Interviewer: The target is the HepT-like domain-containing protein from Bacteria, and the binder is a small helical protein.
Target sequence: MIMIPNGEKEVYRYLRQAIHDEMSFLEGLCKEIEPVIAKAERADQEDLVIYSRAAGSILHDFYTGIERIFQAISKHLDGGLPKGERWHIELLESMAESRRTRPQVISADLKEELKEYLGFRHLFRNIYGIELKWDKLKDLLLRLRESIWEEFRKTLEQFDDFLHEMLEKNEEKRLEGRAPDDRDSGSSGSI
Starting binder: NKMSFAEVYKFLVYEFGYNKEQMAKLYEWLMDNIDENEKSAKKALKKVKKRGGDDSEEKEEALEAFLENIKDMKKELKKAYKEFVAAQ

Computed backbone of the complex, before any changes:
Amino acid sequence: MIMIPNGEKEVYRYLRQAIHDEMSFLEGLCKEIEPVIAKAERADQEDLVIYSRAAGSILHDFYTGIERIFQAISKHLDGGLPKGERWHIELLESMAESRRTRPQVISADLKEELKEYLGFRHLFRNIYGIELKWDKLKDLLLRLRESIWEEFRKTLEQFDDFLHEMLEKNEEKRLEGRAPDDRDSGSSGSI
Amino acid sequence: NKMSFAEVYKFLVYEFGYNKEQMAKLYEWLMDNIDENEKSAKKALKKVKKRGGDDSEEKEEALEAFLENIKDMKKELKKAYKEFVAAQ
């Protein structure tokens, strides 16, 4: 089972809502970056570990949020998630590919940048006993704030435009296929 | 599940398919981070030795153990990177 409601119209509406909701969460995450950097720049050296932990959490949750968007697209338009132990990277790679059902979601360049954030999330989840230093995490936060978030937001807006066009196309096809003689209508629809 | 830097490095190479440039960047990033941890620990060790105090021996032992672990981390990471380069 495709695990979505029947009808192509419901798929596109669901995806648009899921993307909108997750983009709102991600925007909130990205707004946390500036205060964290500002506080860390005023902090004593011994207190920087607090801000390194905040940075790690933001970076982890950022990739997790964009991955949820990719999962929704893959589940509903690509026939399911990639299978196997490498599914995280295969999912990311698939979003830079055009499919018969959809255009590419992200550029090849953005995919390579996001690969670094996926790699960081894996490191963050699995490393123990060594402190990831603030100035190394700060660079990742700055790239996210200064370019990657805006690039991602723009490409998802373009993908949402595609979803909107597919909704409109399905409505037009449904209406054209309907026999006019079968209705007792008080007026013709004009919209 | 906890992994060494060398184990994470190998995972990213083989599971995420990092290319030669990405693996060099990752190696430098990890090594730079280890180097900064080493610098901080050496600075802290100097400070503890200058001040002394009732718990200075315990702090010195912890910092020295950490610095030995740093040496092992560097060695393992360098070995993993050399193996990747040789396989190219």
């Amino acid at each position: 089972m495709i695990m979505i409601p029947n009808g192509e119209k419901e798929v596109y509406r669901y995806l648009r809502q899921a993307i909108h909701d997750e983009m709102s969460f991600l925007e909130g995450l990205c707004k946390e970056i500036e205060p964290v950097i500002a506080k860390a720049e005023r902090a004593d050296q011994e207190d920087l570990v607090i801000y390194s932990r905040a940075a790690g959490s933001i970076l982890h949750d950022f990739y997790t949020g964009i991955e949820r968007i990719f999962q929704a697209i893959s589940k509903h338009l690509d026939g399911g998630l990639p299978k196997g132990e490498r599914w995280h990277i295969e999912l990311l790679e698939s979003m830079a590919e055009s499919r018969r059902t959809r255009p590419q979601v992200i550029s090849a360049d953005l995919k390579e940048e996001l690969k670094e954030y996926l790699g960081f999330r894996h490191l963050f989840r699995n490393i123990y006993g060594i402190e990831l230093k603030w100035d190394k995490l700060k660079d990742l936060l700055l790239r996210l704030r200064e370019s990657i978030w805006e690039e991602f937001r723009k490409t998802l807006e373009q993908f949402d435009d595609f979803l909107h066009e597919m909704l409109e196309k399905n409505e037009e096809k449904r209406l054209e296929g309907r026999a006019p003689d079968d209705r007792d209508s008080g007026s013709s629809g004009s919209i | 599940n906890k992994m060494s830097f060398a184990e994470v490095y190998k995972f990213l190479v083989y599971e995420f398919g990092y290319n030669k440039e990405q693996m060099a960047k990752l190696y430098e990033w990890l090594m730079d981070n280890i180097d900064e941890n080493e610098k901080s620990a050496k600075k802290a060790l100097k400070k503890v030795k200058k001040r002394g105090g009732d718990d200075s021996e315990e702090k010195e032992e912890a910092l020295e153990a950490f610095l030995e672990n740093i040496k092992d981390m560097k060695k393992e990471l360098k070995k993993a990177y050399k193996e990747f380069v040789a396989a190219q």
Everything said here about structure or binding is computed: modelled complexes and the scores of their interfaces stand in for measurements. The first step changes isoleucine 34 to leucine and asparagine 37 to tyrosine, both on the binder's helix 2. Does this pair reduce binding to the target?

Designer: Yes, the prediction is that it reduces it greatly, so the start remains the incumbent. Binder Asn37 sits against target Ile130, Glu131 and Lys133, and its side chain hydrogen-bonds to the backbone of Glu131. Ile34 only grazes Ile130. With both edits, the model finds no dependable placement. One likely reason is that tyrosine lacks asparagine's amide and is much bulkier, but the two edits aren't separated.

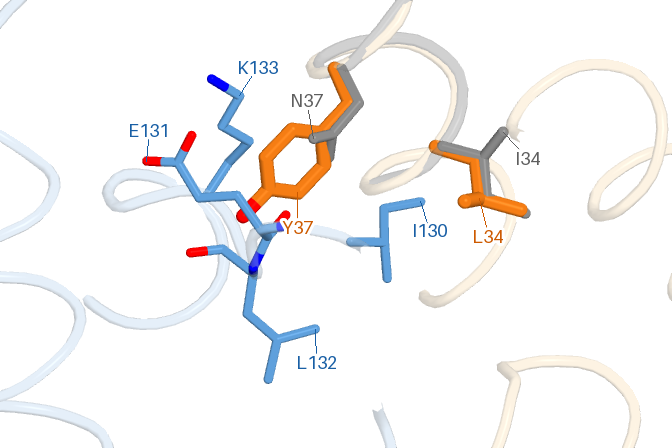
Close-up of asparagine 37 to tyrosine and isoleucine 34 to leucine, laid onto the earlier design's pose, with the old side chains gray, the new ones orange and target Ile130, Glu131, Leu132 and Lys133 blue. Here and below, any dashes link polar atoms that lie close in one sampled model; the description keeps to bonds found in a majority of the models.

Interviewer: The next step takes two loop residues: lysine 2 to glutamate, ahead of helix 1, and tyrosine 18 to glutamine, between helices 1 and 2. Assuming this variant were built, would it beat the incumbent?

Designer: Probably not; it is expected to fall short, and the incumbent stays. Glu2 still rests on target Tyr128, as Lys2 does. The visible loss is at 18, where tyrosine lies along target Lys115 and hydrogen-bonds to its backbone, while glutamine merely brushes Arg86. Binder Glu15, though unedited, also loses its salt bridge with Arg86. Perhaps glutamine, lacking an aromatic ring, covers Lys115 less well.

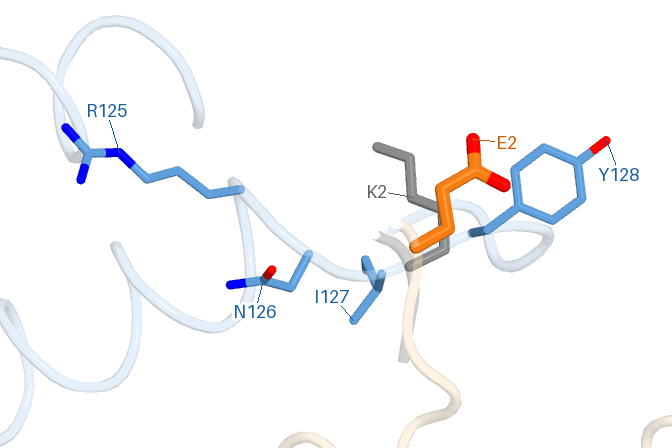
Close-up of lysine 2 to glutamate, with target Arg125, Asn126, Ile127 and Tyr128.

Interviewer: Now tryptophan 29 to valine and asparagine 37 to glutamine, both on helix 2. How does that change affinity for the target?

Designer: It probably lowers it, and by a lot; neither edit is kept. Trp29 covers target Leu123, Leu132 and the Lys136 side chain, and Asn37 has the contacts already described. The variant has no reliable modelled pose, so its new contacts can't be read. Valine is far smaller than tryptophan and probably leaves much of that surface uncovered, though the change at 37 may share the blame.

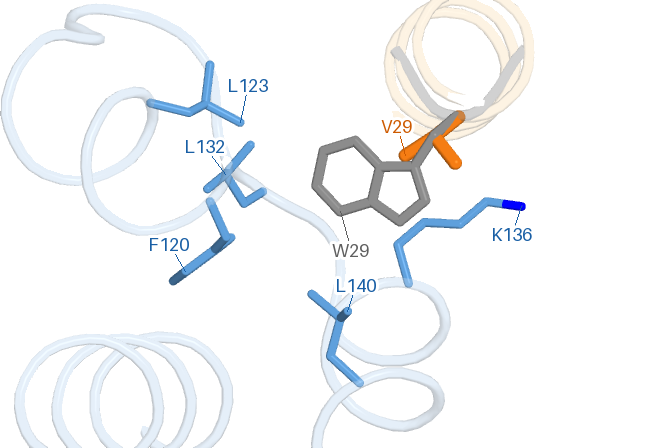
Close-up of tryptophan 29 to valine, laid onto the earlier design's pose, with target Phe120, Leu123, Leu132, Lys136 and Leu140.

Interviewer: Methionine 3 to threonine, in the leading loop, comes with serine 40 to tryptophan, on helix 2. Should the pair go into the affinity-maturation round?

Designer: No; it seems to undermine predicted binding badly, and the incumbent is unchanged. Met3 lies against target Asn126 and pairs with it backbone to backbone, while Ser40 hydrogen-bonds to Lys133. The model can't settle on a pose for the variant. Tryptophan is very large for a place held by serine, which may be part of the trouble, but the threonine can't be excluded.

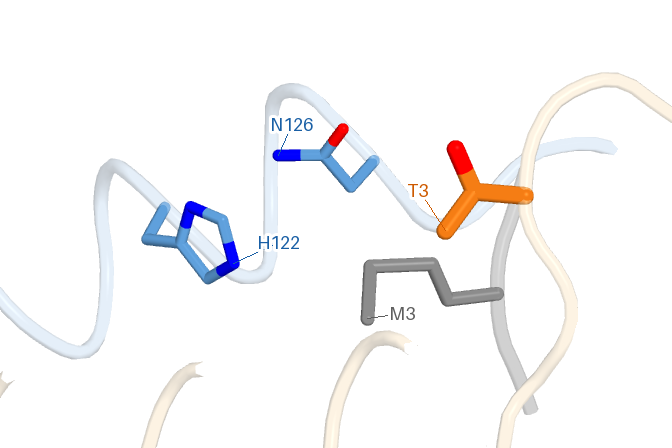
Close-up of methionine 3 to threonine, with target His122 and Asn126.

Interviewer: Tyrosine 18 comes up again, this time to lysine, together with glutamate 36 to phenylalanine on helix 2. Does the combination favour binding or disfavour it?

Designer: It disfavours it, according to the prediction, so the incumbent holds. Tyr18 makes its contacts with target Lys115. Glu36 lies on Lys133, though uncomfortably near the like-charged Asp135. No trustworthy pose emerges for the variant. A plausible factor is charge: Lys18 would face a lysine, and Phe36 gives up a negative charge beside another.

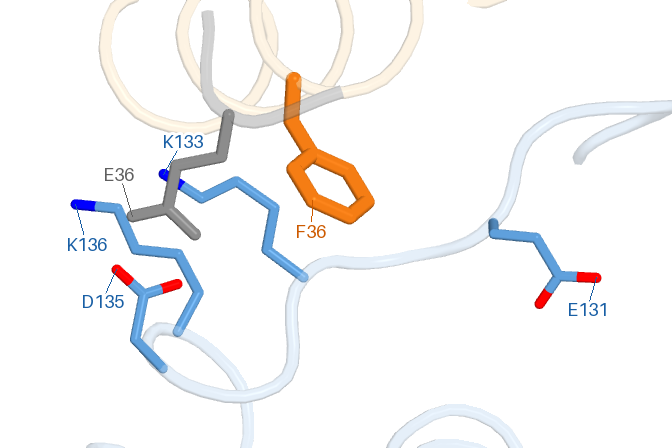
Close-up of glutamate 36 to phenylalanine, with target Glu131, Lys133, Asp135 and Lys136.

Interviewer: The next step has four edits: phenylalanine 16 to tyrosine on helix 1, glutamine 22 to tyrosine on helix 2, and phenylalanine 66 to asparagine and methionine 73 to tryptophan on helix 3. Is binding enhanced?

Designer: No, it is predicted to be strongly diminished, and all four edits are dropped. Phe16 nestles among target Ile89, Leu118, Gly119 and His122. Gln22 hydrogen-bonds to Glu112, Met73 covers Ile130, and Phe66 only skims Gly129 and Ile130. The new pose is too uncertain to interpret. Tyrosine's hydroxyl may suit the greasy surroundings of 16 poorly, but with four edits at once nothing is isolated.

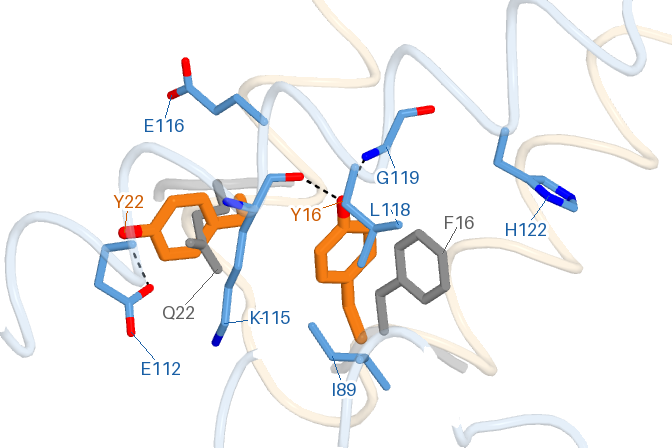
Close-up of phenylalanine 16 to tyrosine and glutamine 22 to tyrosine, with target Ile89, Glu112, Lys115, Glu116, Leu118, Gly119 and His122.

Interviewer: Asparagine 1 to glycine, at the very start of the chain, and phenylalanine 11 to glutamine, on helix 1. Does this pair reduce binding?

Designer: No, the prediction is that it increases it, so both edits carry forward into a new incumbent. Residue 1 has only slight contact with the target either way. At 11, phenylalanine stacks against target His122, whereas glutamine hydrogen-bonds to it; histidine can plausibly accept either kind of partner. Gly17 gains a backbone hydrogen bond to Lys115, while Glu15 loses its salt bridge with Arg86. Which edit helps is not shown.

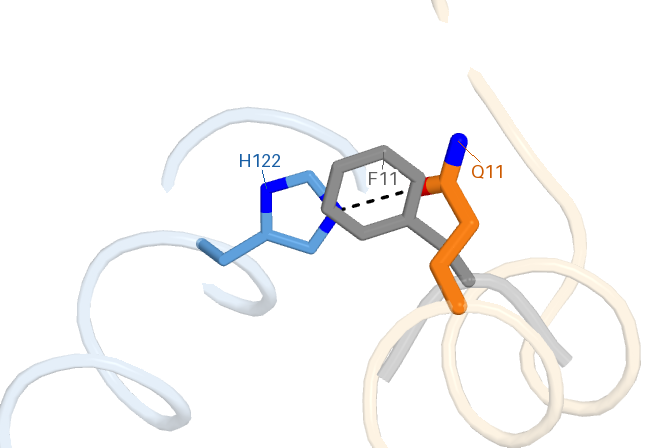
Close-up of phenylalanine 11 to glutamine, with target His122.

Interviewer: On that incumbent, helix 1 takes glutamine 11 to tyrosine and glutamate 15 to glutamine, and helix 2 takes asparagine 33 to methionine and serine 40 to aspartate. Assuming the variant were built, would it beat the incumbent?

Designer: Most likely, yes, by the prediction, and all four edits are carried forward. Tyr11 lies against target His122 in place of the hydrogen bond. Gln15 keeps the backbone hydrogen bond to Arg86 and adds side-chain contact. Met33 gives up asparagine's hydrogen bond to the backbone of Lys133 but covers Leu132, Lys133 and Lys136. Asp40 forms a salt bridge with Lys133, a natural match of opposite charges. Some contacts around Phe16, Gly17 and Tyr18 disappear, and no single edit earns the credit.

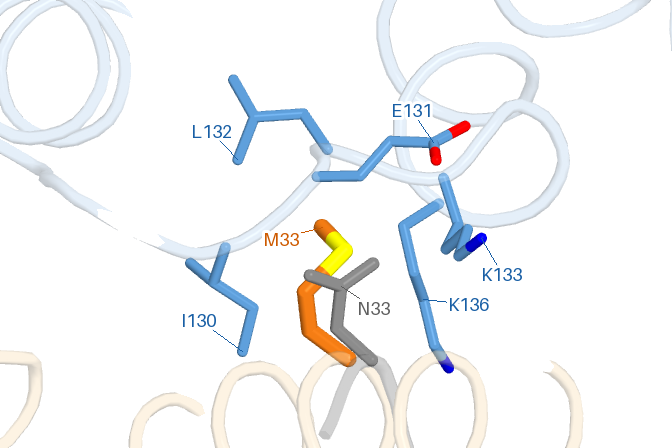
Close-up of asparagine 33 to methionine, with target Ile130, Glu131, Leu132, Lys133 and Lys136.

Interviewer: Glycine 1 to lysine is next, with lysine 25 to proline on helix 2. How does this change affinity?

Designer: It probably lowers it by a wide margin, so the incumbent stands. Gly1 has little to lose, since it only grazes target Asn126. Lys25 has a salt bridge with target Glu116, despite the like charge of Arg143 nearby. The model offers no firm pose for the variant. Proline removes the positive charge and tends to break helices, so it is the likelier culprit, though this remains an inference.

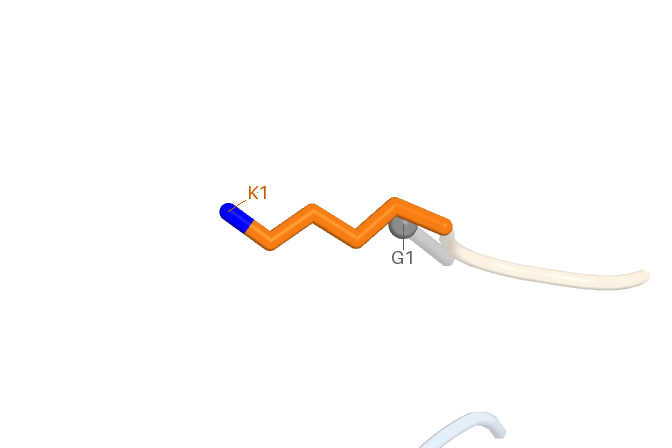
Close-up of glycine 1 to lysine, with no target residue near enough to be drawn.

Interviewer: Glutamine 15 to aspartate on helix 1, and methionine 33 to glutamine on helix 2. Should these go into the affinity-maturation round?

Designer: No; they seem to undermine predicted binding severely, and both are left out. Asp15 keeps the backbone hydrogen bond to target Arg86 but loses the side-chain contact. Gln33 still touches Leu132, Lys133 and Lys136, and even gains a hydrogen bond to the backbone of Lys133. Tyr18 recovers its Lys115 contacts, while Leu12 lets go of His122. These changes don't explain so large a drop.

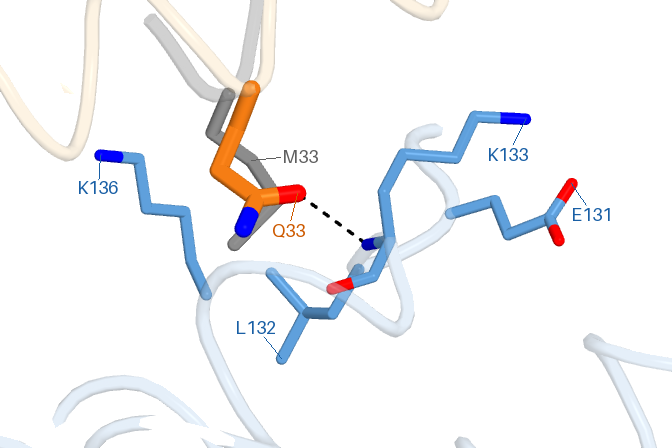
Close-up of methionine 33 to glutamine, with target Glu131, Leu132, Lys133 and Lys136.

Interviewer: Helix 2 again: tryptophan 29 to tyrosine and asparagine 37 to leucine. Does this favour binding or disfavour it?

Designer: It disfavours it strongly, as predicted, and the incumbent is kept. Trp29 now covers target Leu123, Lys136 and Leu137, while Asn37 keeps its contacts with Ile130, Glu131 and Lys133. The variant's pose is unresolved. Tyrosine is aromatic but smaller than tryptophan, and leucine can't make asparagine's side-chain hydrogen bond; either could matter.

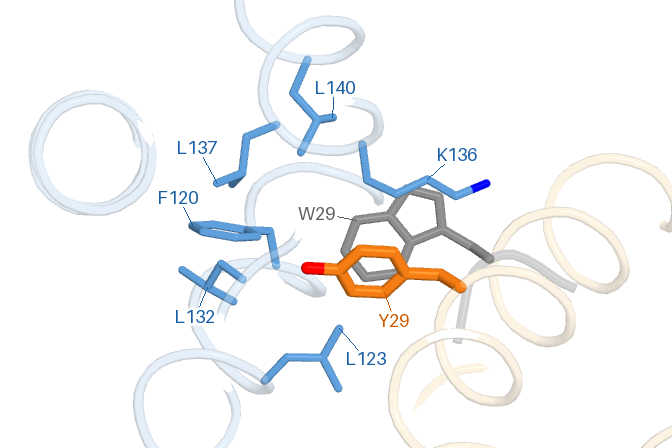
Close-up of tryptophan 29 to tyrosine, with target Phe120, Leu123, Leu132, Lys136, Leu137 and Leu140.

Interviewer: Leucine 12 to tyrosine, on helix 1, with phenylalanine 66 to glutamine, on helix 3. Is binding enhanced?

Designer: No, it is predicted to be diminished, so neither edit is adopted. Tyr12 keeps leucine's contacts with target Gly119 and His122 and adds a hydrogen bond to the backbone of Gly119. Gln66 loses a faint touch on Gly129. Nearby, Met3 gives up its backbone pairing with Asn126, perhaps because the bulkier Tyr12 disturbs its neighbours. The contact gains, including new ones at Val8, don't account for the poorer result.

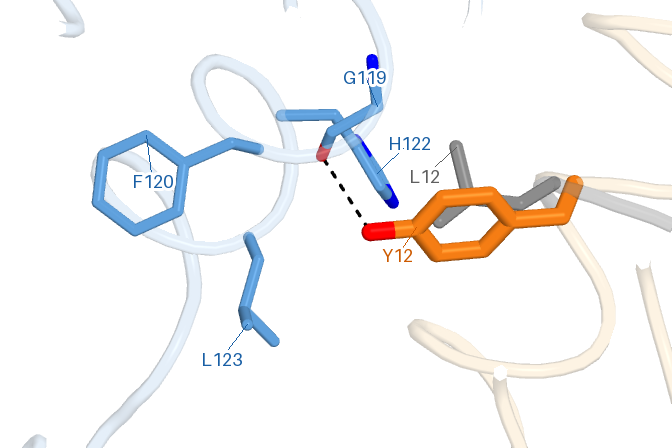
Close-up of leucine 12 to tyrosine, with target Gly119, Phe120, His122 and Leu123.

Interviewer: Position 12 once more, leucine to glutamate, alongside glutamine 15 to aspartate, both on helix 1. Does this reduce binding?

Designer: Yes, the prediction is that it reduces it, and the incumbent stays put. Glu12 still touches target Gly119 and His122, and adds hydrogen bonds to His122 and to the backbone of Leu123. Asp15 retains both its contacts with Arg86. On contacts alone this looks favourable, so they don't explain the loss; the cost of placing a charge where leucine sat is one possibility.

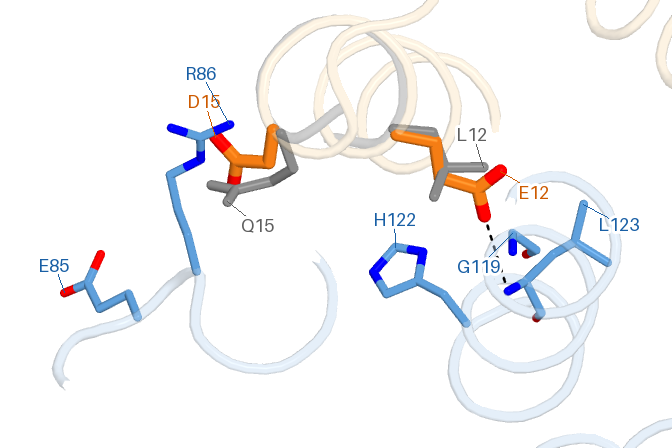
Close-up of leucine 12 to glutamate and glutamine 15 to aspartate, with target Glu85, Arg86, Gly119, His122 and Leu123.

Interviewer: Two phenylalanines on helix 1 now shrink: 5 to valine and 16 to leucine. Assuming the variant were built, would it beat the incumbent?

Designer: Most likely, yes, the prediction says, and both edits carry forward. Val5 keeps phenylalanine's contacts with target Ile127 and Ile130. Leu16 stays against Ile89 and Leu118, gives up side-chain contact with Lys115 and Gly119, and gains a backbone hydrogen bond to Lys115. Both replacements stay greasy, which probably suits these nonpolar neighbours. The share owed to each is unknown.

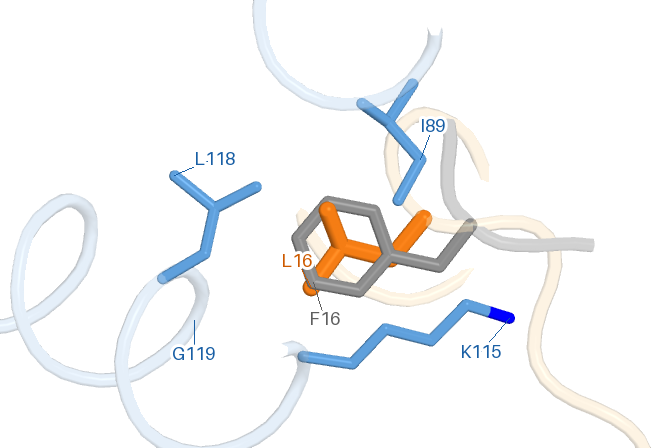
Close-up of phenylalanine 16 to leucine, with target Ile89, Lys115, Leu118 and Gly119.

Interviewer: Four edits on this incumbent: lysine 2 to leucine in the leading loop, tyrosine 14 to lysine on helix 1, tyrosine 18 to phenylalanine in the next loop, and leucine 30 to lysine on helix 2. How do they change affinity?

Designer: They probably lower it by a large margin, and none is kept. Lys2 rests on target Tyr128. The other three have only light contact: Tyr14 with Arg86, Tyr18 with Lys115 and Glu116, and Leu30 with Leu123 and Ile127. No dependable pose comes out for the variant. Lys30 would put a charge beside greasy residues, a possible cause among four.

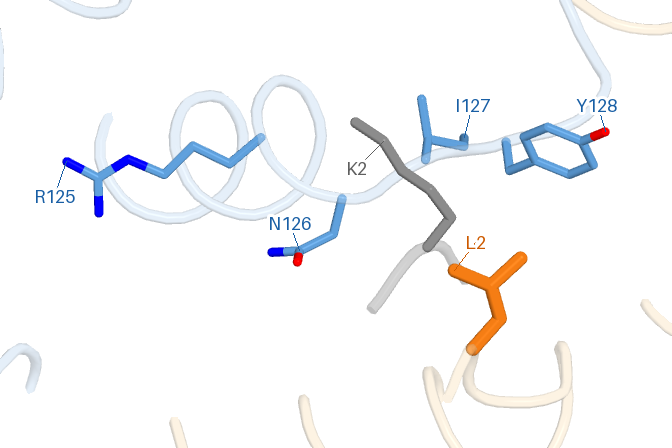
Close-up of lysine 2 to leucine, laid onto the earlier design's pose, with target Arg125, Asn126, Ile127 and Tyr128.

Interviewer: Which design comes out best overall?

Designer: The one with Val5 and Leu16, which also carries Gly1, Tyr11, Gln15, Met33 and Asp40. It is predicted to be far better than the start, and its interface is modelled with confidence.
Best design: GKMSVAEVYKYLVYQLGYNKEQMAKLYEWLMDMIDENEKDAKKALKKVKKRGGDDSEEKEEALEAFLENIKDMKKELKKAYKEFVAAQ

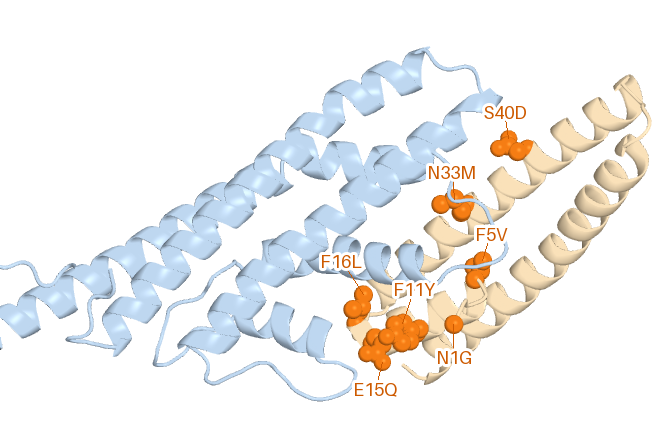
The whole complex of the best design, target pale blue and binder pale orange, with side chains that differ from the start as orange spheres.

Interviewer: What does this target want from a binder?

Designer: The predictions favor a greasy helix 1: a compact nonpolar residue at 5 facing target Ile127 and Ile130, leucine at 12 by Gly119 and His122, and leucine at 16 by Ile89 and Leu118. Tyrosine at 11 suits His122, although glutamine also served in an earlier incumbent.

On helix 2, they favor keeping Trp29 over Leu123, Lys136 and Leu137, and Asn37 beside Glu131. Every replacement tried at either position falls in a step that is far worse, but always with another edit, so the evidence is shared. Methionine at 33 and acids at 36 and 40 suit the stretch around Lys133 and Lys136, while Lys25 answers Glu116.

What to avoid, with the same caution about combined edits, is proline within helix 2, a polar or charged swap at 12, and changes to Lys2 or Tyr18, none of which appears in a winning step. Extra contacts alone are no guarantee either: both replacements at 12 gain hydrogen bonds, and both variants are still predicted to bind less well.